# A nanobody against a bacterial nucleotidyltransferase domain

The target was a bacterial protein containing a polymerase beta nucleotidyltransferase domain; the sequence shown may be only part of it.

Target: MTHLDKEAIKKDVVRCLAGAKEIRRIVVFGSFLTADAPNDIDVAVFQESKAPYLELAMKYRKMLRPVYRKIAVDVIPVRPEPEQTSFLGEIEAGEVVYER

Starting nanobody: QVQLQESGGGLVQAGGSLRLSCAASGSISILNFMGWYRQAPGKQRELVAHSTRYGDTDYADSVKGRFTISRDNAKNTVYLQMNSLKPEDTAVYYCNAVRLLRGPGYDEYWGQGTQVTVSS

Here is the predicted structure of the unmutated complex.
Amino acid sequence: MTHLDKEAIKKDVVRCLAGAKEIRRIVVFGSFLTADAPNDIDVAVFQESKAPYLELAMKYRKMLRPVYRKIAVDVIPVRPEPEQTSFLGEIEAGEVVYER
Amino acid sequence: QVQLQESGGGLVQAGGSLRLSCAASGSISILNFMGWYRQAPGKQRELVAHSTRYGDTDYADSVKGRFTISRDNAKNTVYLQMNSLKPEDTAVYYCNAVRLLRGPGYDEYWGQGTQVTVSS
Repeated sequence: MTHLDKEAIKKDVVRCLAGAKEIRRIVVFGSFLTADAPNDIDVAVFQESKAPYLELAMKYRKMLRPVYRKIAVDVIPVRPEPEQTSFLGEIEAGEVVYER
Repeated sequence: QVQLQESGGGLVQAGGSLRLSCAASGSISILNFMGWYRQAPGKQRELVAHSTRYGDTDYADSVKGRFTISRDNAKNTVYLQMNSLKPEDTAVYYCNAVRLLRGPGYDEYWGQGTQVTVSS
């Protein structure tokens, strides 16, 4: 894997998603934060849309096109009342890169 | 190639229950979404339920509270528990899976369908 500038990647994520008005908070989590050479970036997108998860995931992935040239992106749309899952603690331990 | 195999369809009386299963084979990669669509005679195919690899779910309004989707990522298998079945639930149920690619593209897979018939 080539050298990755993690801070630049996080800034690119925020910049690319700026046009989606439904987004309230963006959290980067998982091994991207801790690994020296991460294989992907996990991004939780807290948002207020009523659209289905697949539609939101596709939308955000298209917006993040500049990031995928550098690293695989896994986008998780999260609603205000998320279902209980094992990964929710991992998201809570992540790094908030955007909040309004 | 991912191949989807449905099972569990059949004939049931109104008020009854059925459990559909769909197992994915042919690829070890993670399927980001798995779930079910259905198509009744003379109608367009509609989403019934999807589950993300992280456990979040979407349901059609018409099935909320009656149907439950669950997923076993270790087996690449998704289940649909259908309770309080109504004649209007009669349709061919299709398993659907989506694998997200590194870029903005995705691969989509469909099963052959399993018939669910709910008699009054």

The site spanned a helical face (target Y53, L54, A57, M58, R61), strand residues D74 and I76, and the stretch from R79 to F87. Numbering is sequential along each chain and follows no antibody scheme. All structures and changes in binding here were predicted, not measured. Each step made swaps in the baseline, the best binder so far.

## 1. D58E/G103S

With the D58E/G103S variant, binding was expected to increase over the starting design. In CDR2, E58 kept the aspartate's packing on target P52 and Y53, its hydrogen bond to the Y53 backbone and its salt bridge with R79. In CDR3, S103 kept a backbone hydrogen bond to target R61. Binder D56 gained a hydrogen bond to target Y53, but neither swap could be credited alone. Both were carried forward.

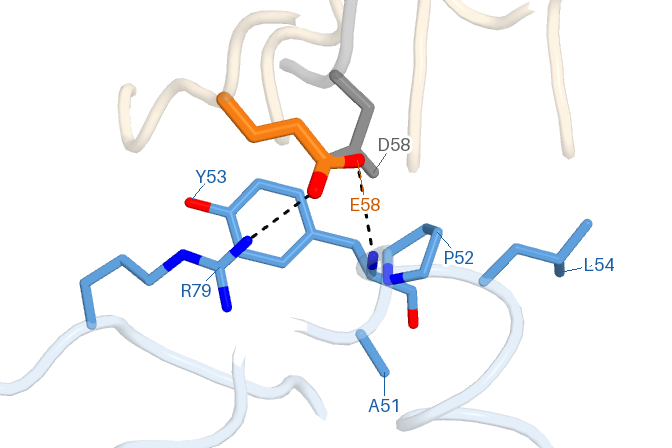
D58E near target P52, Y53 and R79, with the old side chain gray, the new one orange and target residues blue. In every panel, a dashed line is a polar contact in that particular model; the text counts only contacts that most of the models share.

## 2. F33W/R53E

The binder was modified through F33W/R53E, and its predicted affinity fell sharply. No reliable pose emerged. F33, in CDR1, had rested against target Y53, L54, A57 and I76, while binder R53 had paired with target D74. Tryptophan may have crowded that patch, or glutamate may have repelled the aspartate.

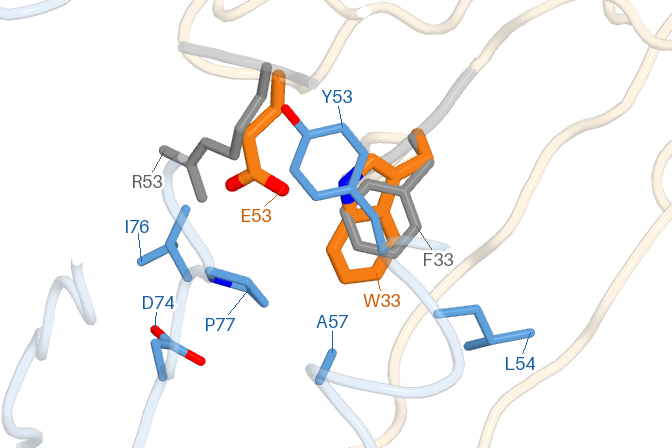
F33W/R53E near target Y53, L54, A57, D74 and I76.

## 3. G55V/R102I

The modelled interaction between the target and the G55V/R102I variant suffered badly, and the complex could not be placed with confidence. Binder G55 had only grazed target F87; R102 had contacted target A72 and hydrogen-bonded through its backbone to Y68. Either branched replacement might have strained its loop.

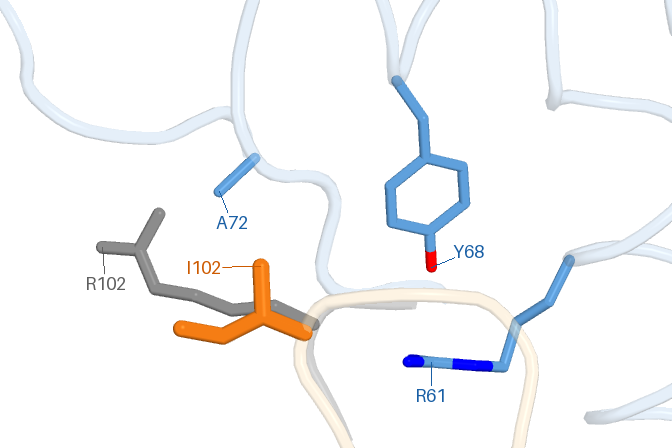
R102I near target R61, Y68 and A72.

## 4. L101E/S103E

With L101E/S103E introduced, predicted affinity held steady. Both CDR3 positions still bonded to target R61 through their backbones, which probably explained their tolerance; neither glutamate formed a salt bridge. Binder P104 reached target Y68 and G105 bonded to R61, without net benefit. The baseline stood.

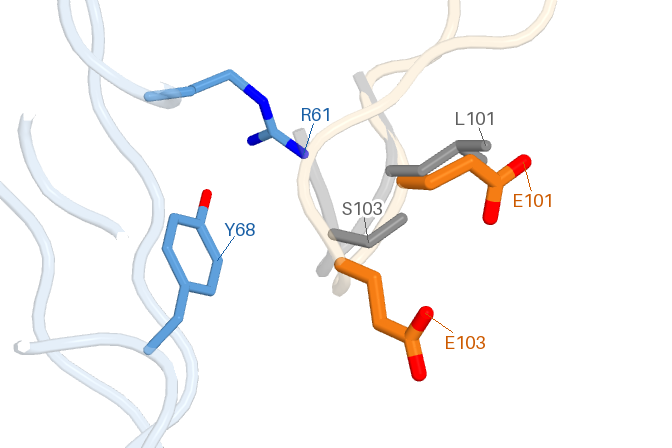
L101E/S103E near target R61 and Y68.

## 5. T52N/Y54F/S103G

For T52N/Y54F/S103G, the computed verdict was strongly detrimental, with no dependable pose. Binder T52 had lain against target Y53, and binder Y54 against target F29, I76 and I91. Since S103G merely restored the starting residue, suspicion fell on the more polar asparagine or the lost tyrosine hydroxyl.

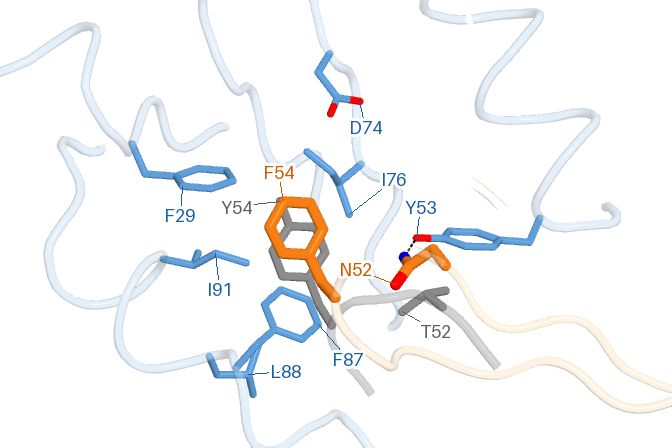
T52N/Y54F near target F29, Y53, D74, I76 and I91.

## 6. F33Y/D56L/S103G

For F33Y/D56L/S103G, binding was expected to stay level with the baseline. Binder Y33 retained target Y53, L54 and A57 but lost I76. L56 exchanged the aspartate's hydrogen bonds to target Y53 and the R79 backbone for hydrophobic contact with F87, while G103 still bonded to target R61. Gains and losses may have cancelled, and nothing was kept.

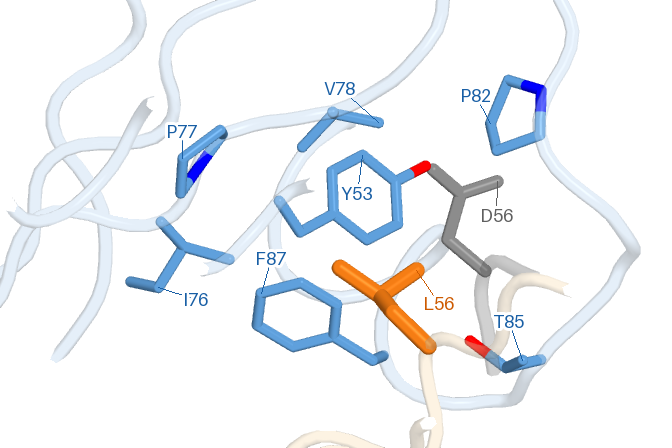
D56L near target Y53, V78 and F87.

## 7. R53Y/S103R/P104I

After modification through R53Y/S103R/P104I, predicted affinity was about the same. The tyrosine gave up the salt bridge to target D74 and only brushed L88. In CDR3, R103 added contact with target Y68, and I104 settled against target R61 and K62. Either the bridge was dispensable or the new packing compensated. The baseline remained.

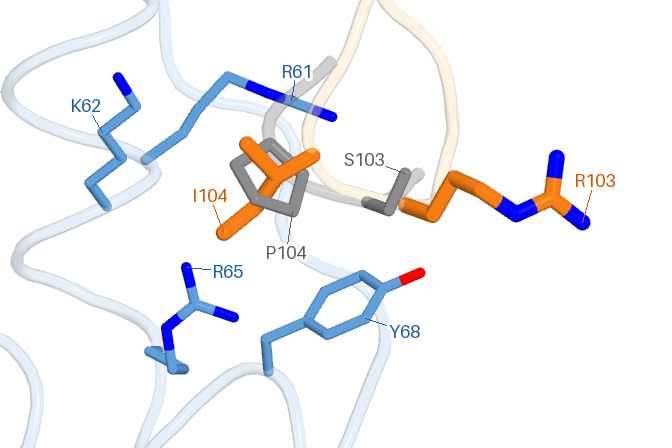
S103R/P104I near target R61, K62, R65 and Y68.

## 8. Y54Q/L101R/S103G

The predicted interaction with the Y54Q/L101R/S103G variant suffered. Binder Q54 contacted target I76, V78 and F87 and bonded to the P77 backbone, but no longer reached F29 or I91. R101 kept its backbone bond to target R61, whereas G103 lost its own. Glutamine plausibly suited this hydrophobic patch less than a ring did, though the other swaps could have contributed.

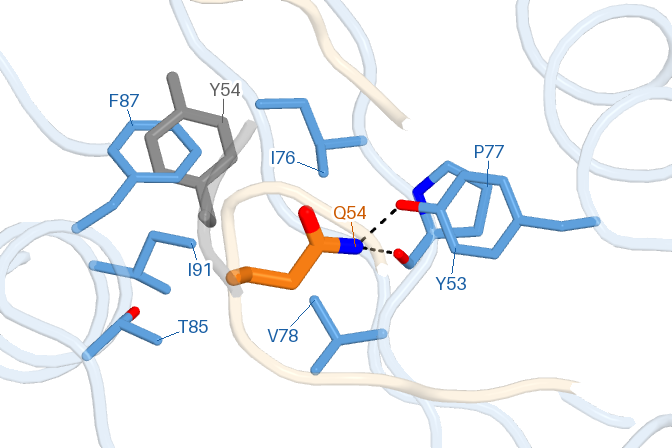
Y54Q near target I76, P77, V78, F87 and I91.

## 9. Y54H/D56N/E58T

With Y54H/D56N/E58T introduced, predicted affinity fell steeply, leaving no trustworthy pose. These CDR2 swaps together put at risk the ring's packing on target F29, I76 and I91, the aspartate's hydrogen bonds and the salt bridge to target R79, which a short, neutral threonine could not form.

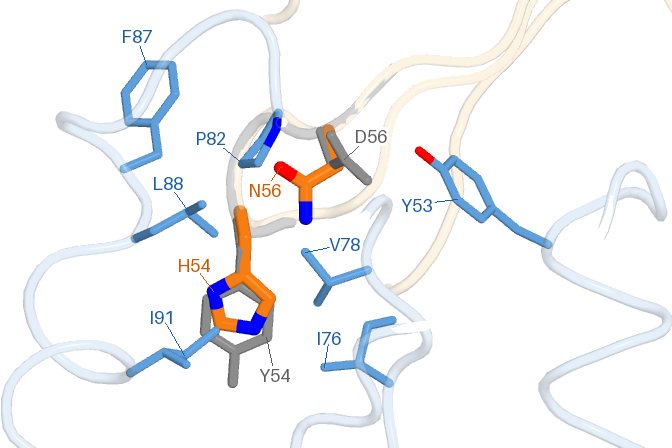
Y54H/D56N, laid onto the earlier design's pose, near target Y53, I76, F87 and I91.

## 10. Y54G/P104Q/Y106G

The computed verdict on Y54G/P104Q/Y106G was severely detrimental, and the binding geometry was uncertain. The glycines removed the ring that met target F29, I76 and I91 and the one covering target L54 and M58. Binder P104 had made little contact, though it may have stiffened CDR3. Lost aromatic packing seemed the likeliest cause.

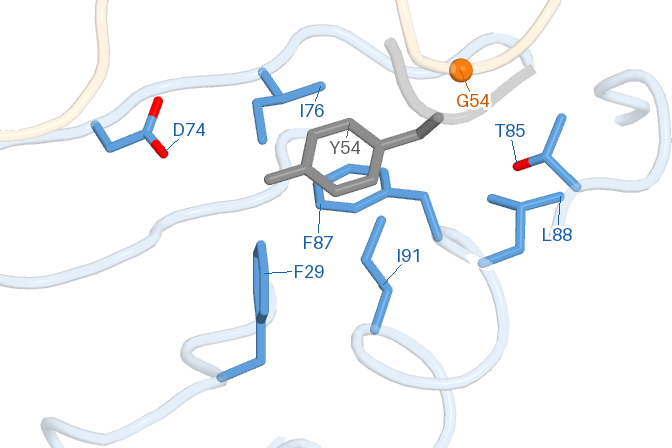
Y54G near target F29, I76, F87 and I91.

## 11. F33G/L100N

Binding of the F33G/L100N variant was expected to decrease greatly, and no convincing pose was found. Glycine removed the ring over target Y53, L54, A57 and I76, while asparagine put a polar group where leucine had met target A57 and R61. The helical face probably needed that hydrophobic cover.

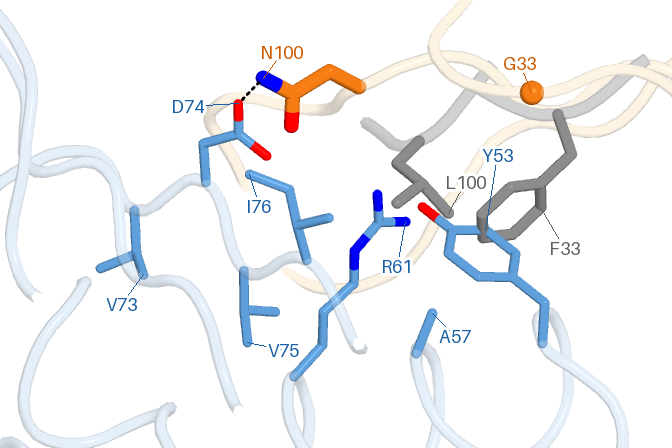
F33G/L100N near target Y53, A57, R61 and I76.

## 12. G55V

The binder was changed through G55V alone, and its predicted affinity dropped sharply, again without a credible pose. This swap was therefore sufficient to account for step 3, leaving R102I unjudged. The glycine's faint contact with target F87 did not explain the loss; valine may have distorted the CDR2 turn.

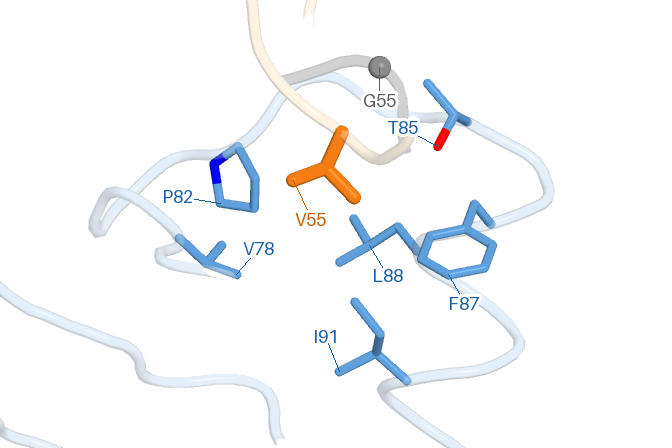
G55V near target V78, T85, F87 and L88.

## 13. G55L/D56L/G105S

The modelled interaction with the G55L/D56L/G105S variant benefited. Binder L55 lightly touched target T85, L56 lay against target F87, and S105 gained a backbone hydrogen bond to target R61. Binder Y54 bonded to target D74 but left F29, and binder R53 lost its salt bridge.

Position 55 thus had room for a side chain, at least in this combination, suggesting that valine's problem was branching next to the backbone. No swap could be singled out, and all three entered the baseline.

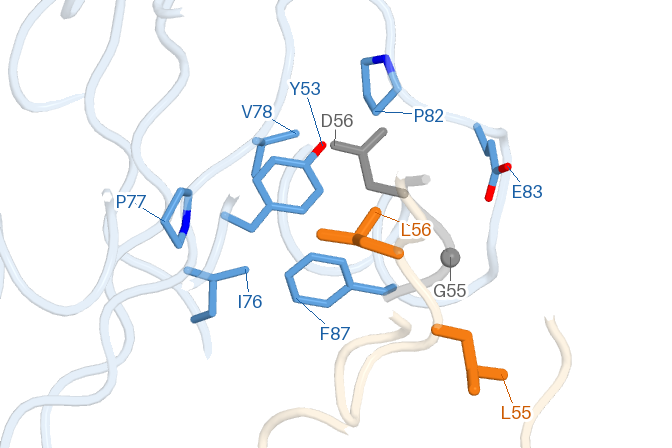
G55L/D56L near target Y53, V78, P82 and F87.

## 14. L56I

With L56I introduced, predicted affinity fell. Isoleucine contacted target Y53 and L88 in place of F87, and binder L100 lost target M58. Binder R53 regained its salt bridge and binder Y54 added contacts with target F29 and D42, yet these did not compensate. Side-chain shape apparently mattered as well as hydrophobicity, and leucine stayed.

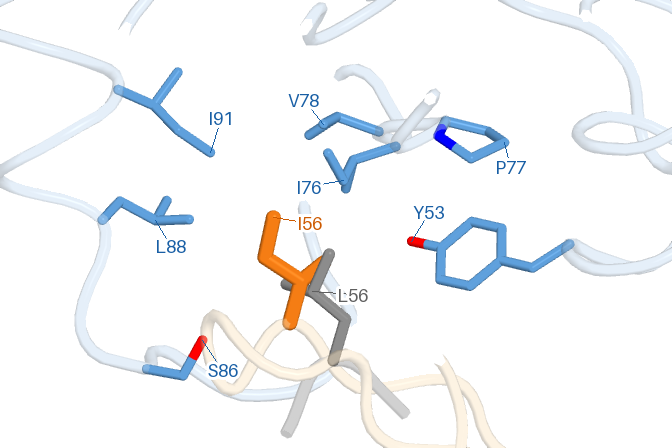
L56I near target Y53, V78 and L88.

## 15. L100F

The computed verdict on L100F was beneficial. Leucine had contacted target M58 and R61; phenylalanine lay across target L54, A57 and R61, and binder P104 gained target R65. The broad ring probably covered the helix better, particularly over the small alanine. This swap, tested alone, joined the baseline.

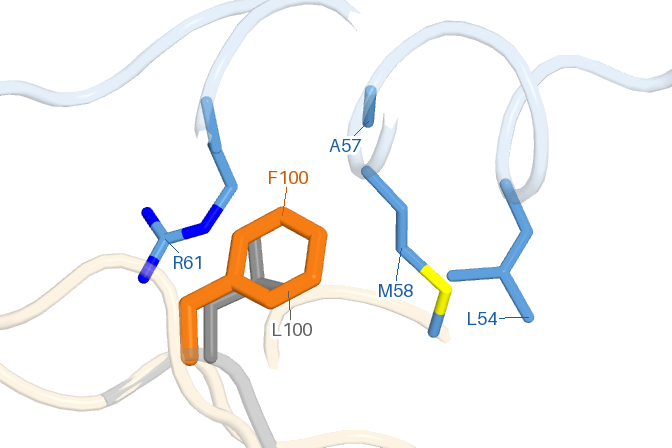
L100F near target L54, A57, M58 and R61.

## 16. Y106F

With Y106F, binding was expected to remain level. Both rings rested on target M58, suggesting that the hydroxyl contributed little. The baseline kept its tyrosine.

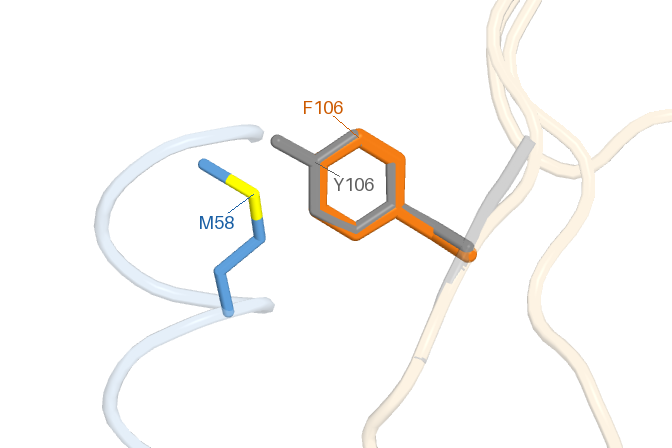
Y106F near target M58.

## The resulting design and what the predictions favor

The best design carried G55L/D56L/D58E/L100F/G103S/G105S. It was predicted to bind far better than the starting nanobody, with moderate confidence in the interface.

Final nanobody: QVQLQESGGGLVQAGGSLRLSCAASGSISILNFMGWYRQAPGKQRELVAHSTRYLLTEYADSVKGRFTISRDNAKNTVYLQMNSLKPEDTAVYYCNAVRFLRSPSYDEYWGQGTQVTVSS

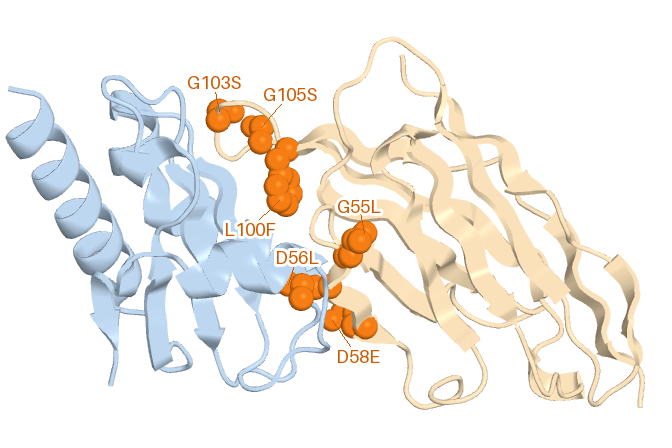
The final complex, with the target pale blue, the binder pale orange and side chains that differ from the start as orange spheres.

The predictions favored aromatic cover for the target's helical face, from binder F33, F100 and a ring at 106; L100F was the only improvement isolated. In CDR2 they favored Y54, which finally met target F29, I76 and F87 and bonded to D74, and leucines at 55 and 56, against target T85, F87 and V78. Binder E58 supplied an acid for target R79, and R53 a base for target D74, although that bridge appeared less essential. Target R61 was held by backbone bonds from binder 101, 103 and 105, with side chains at 101 and 103 fairly free to vary.

The clearest swaps to avoid were the beta-branched G55V and L56I. Replacing binder Y54, stripping the rings at 33 or 106, or making position 100 polar also went with weaker predicted binding, though always in combination with other swaps.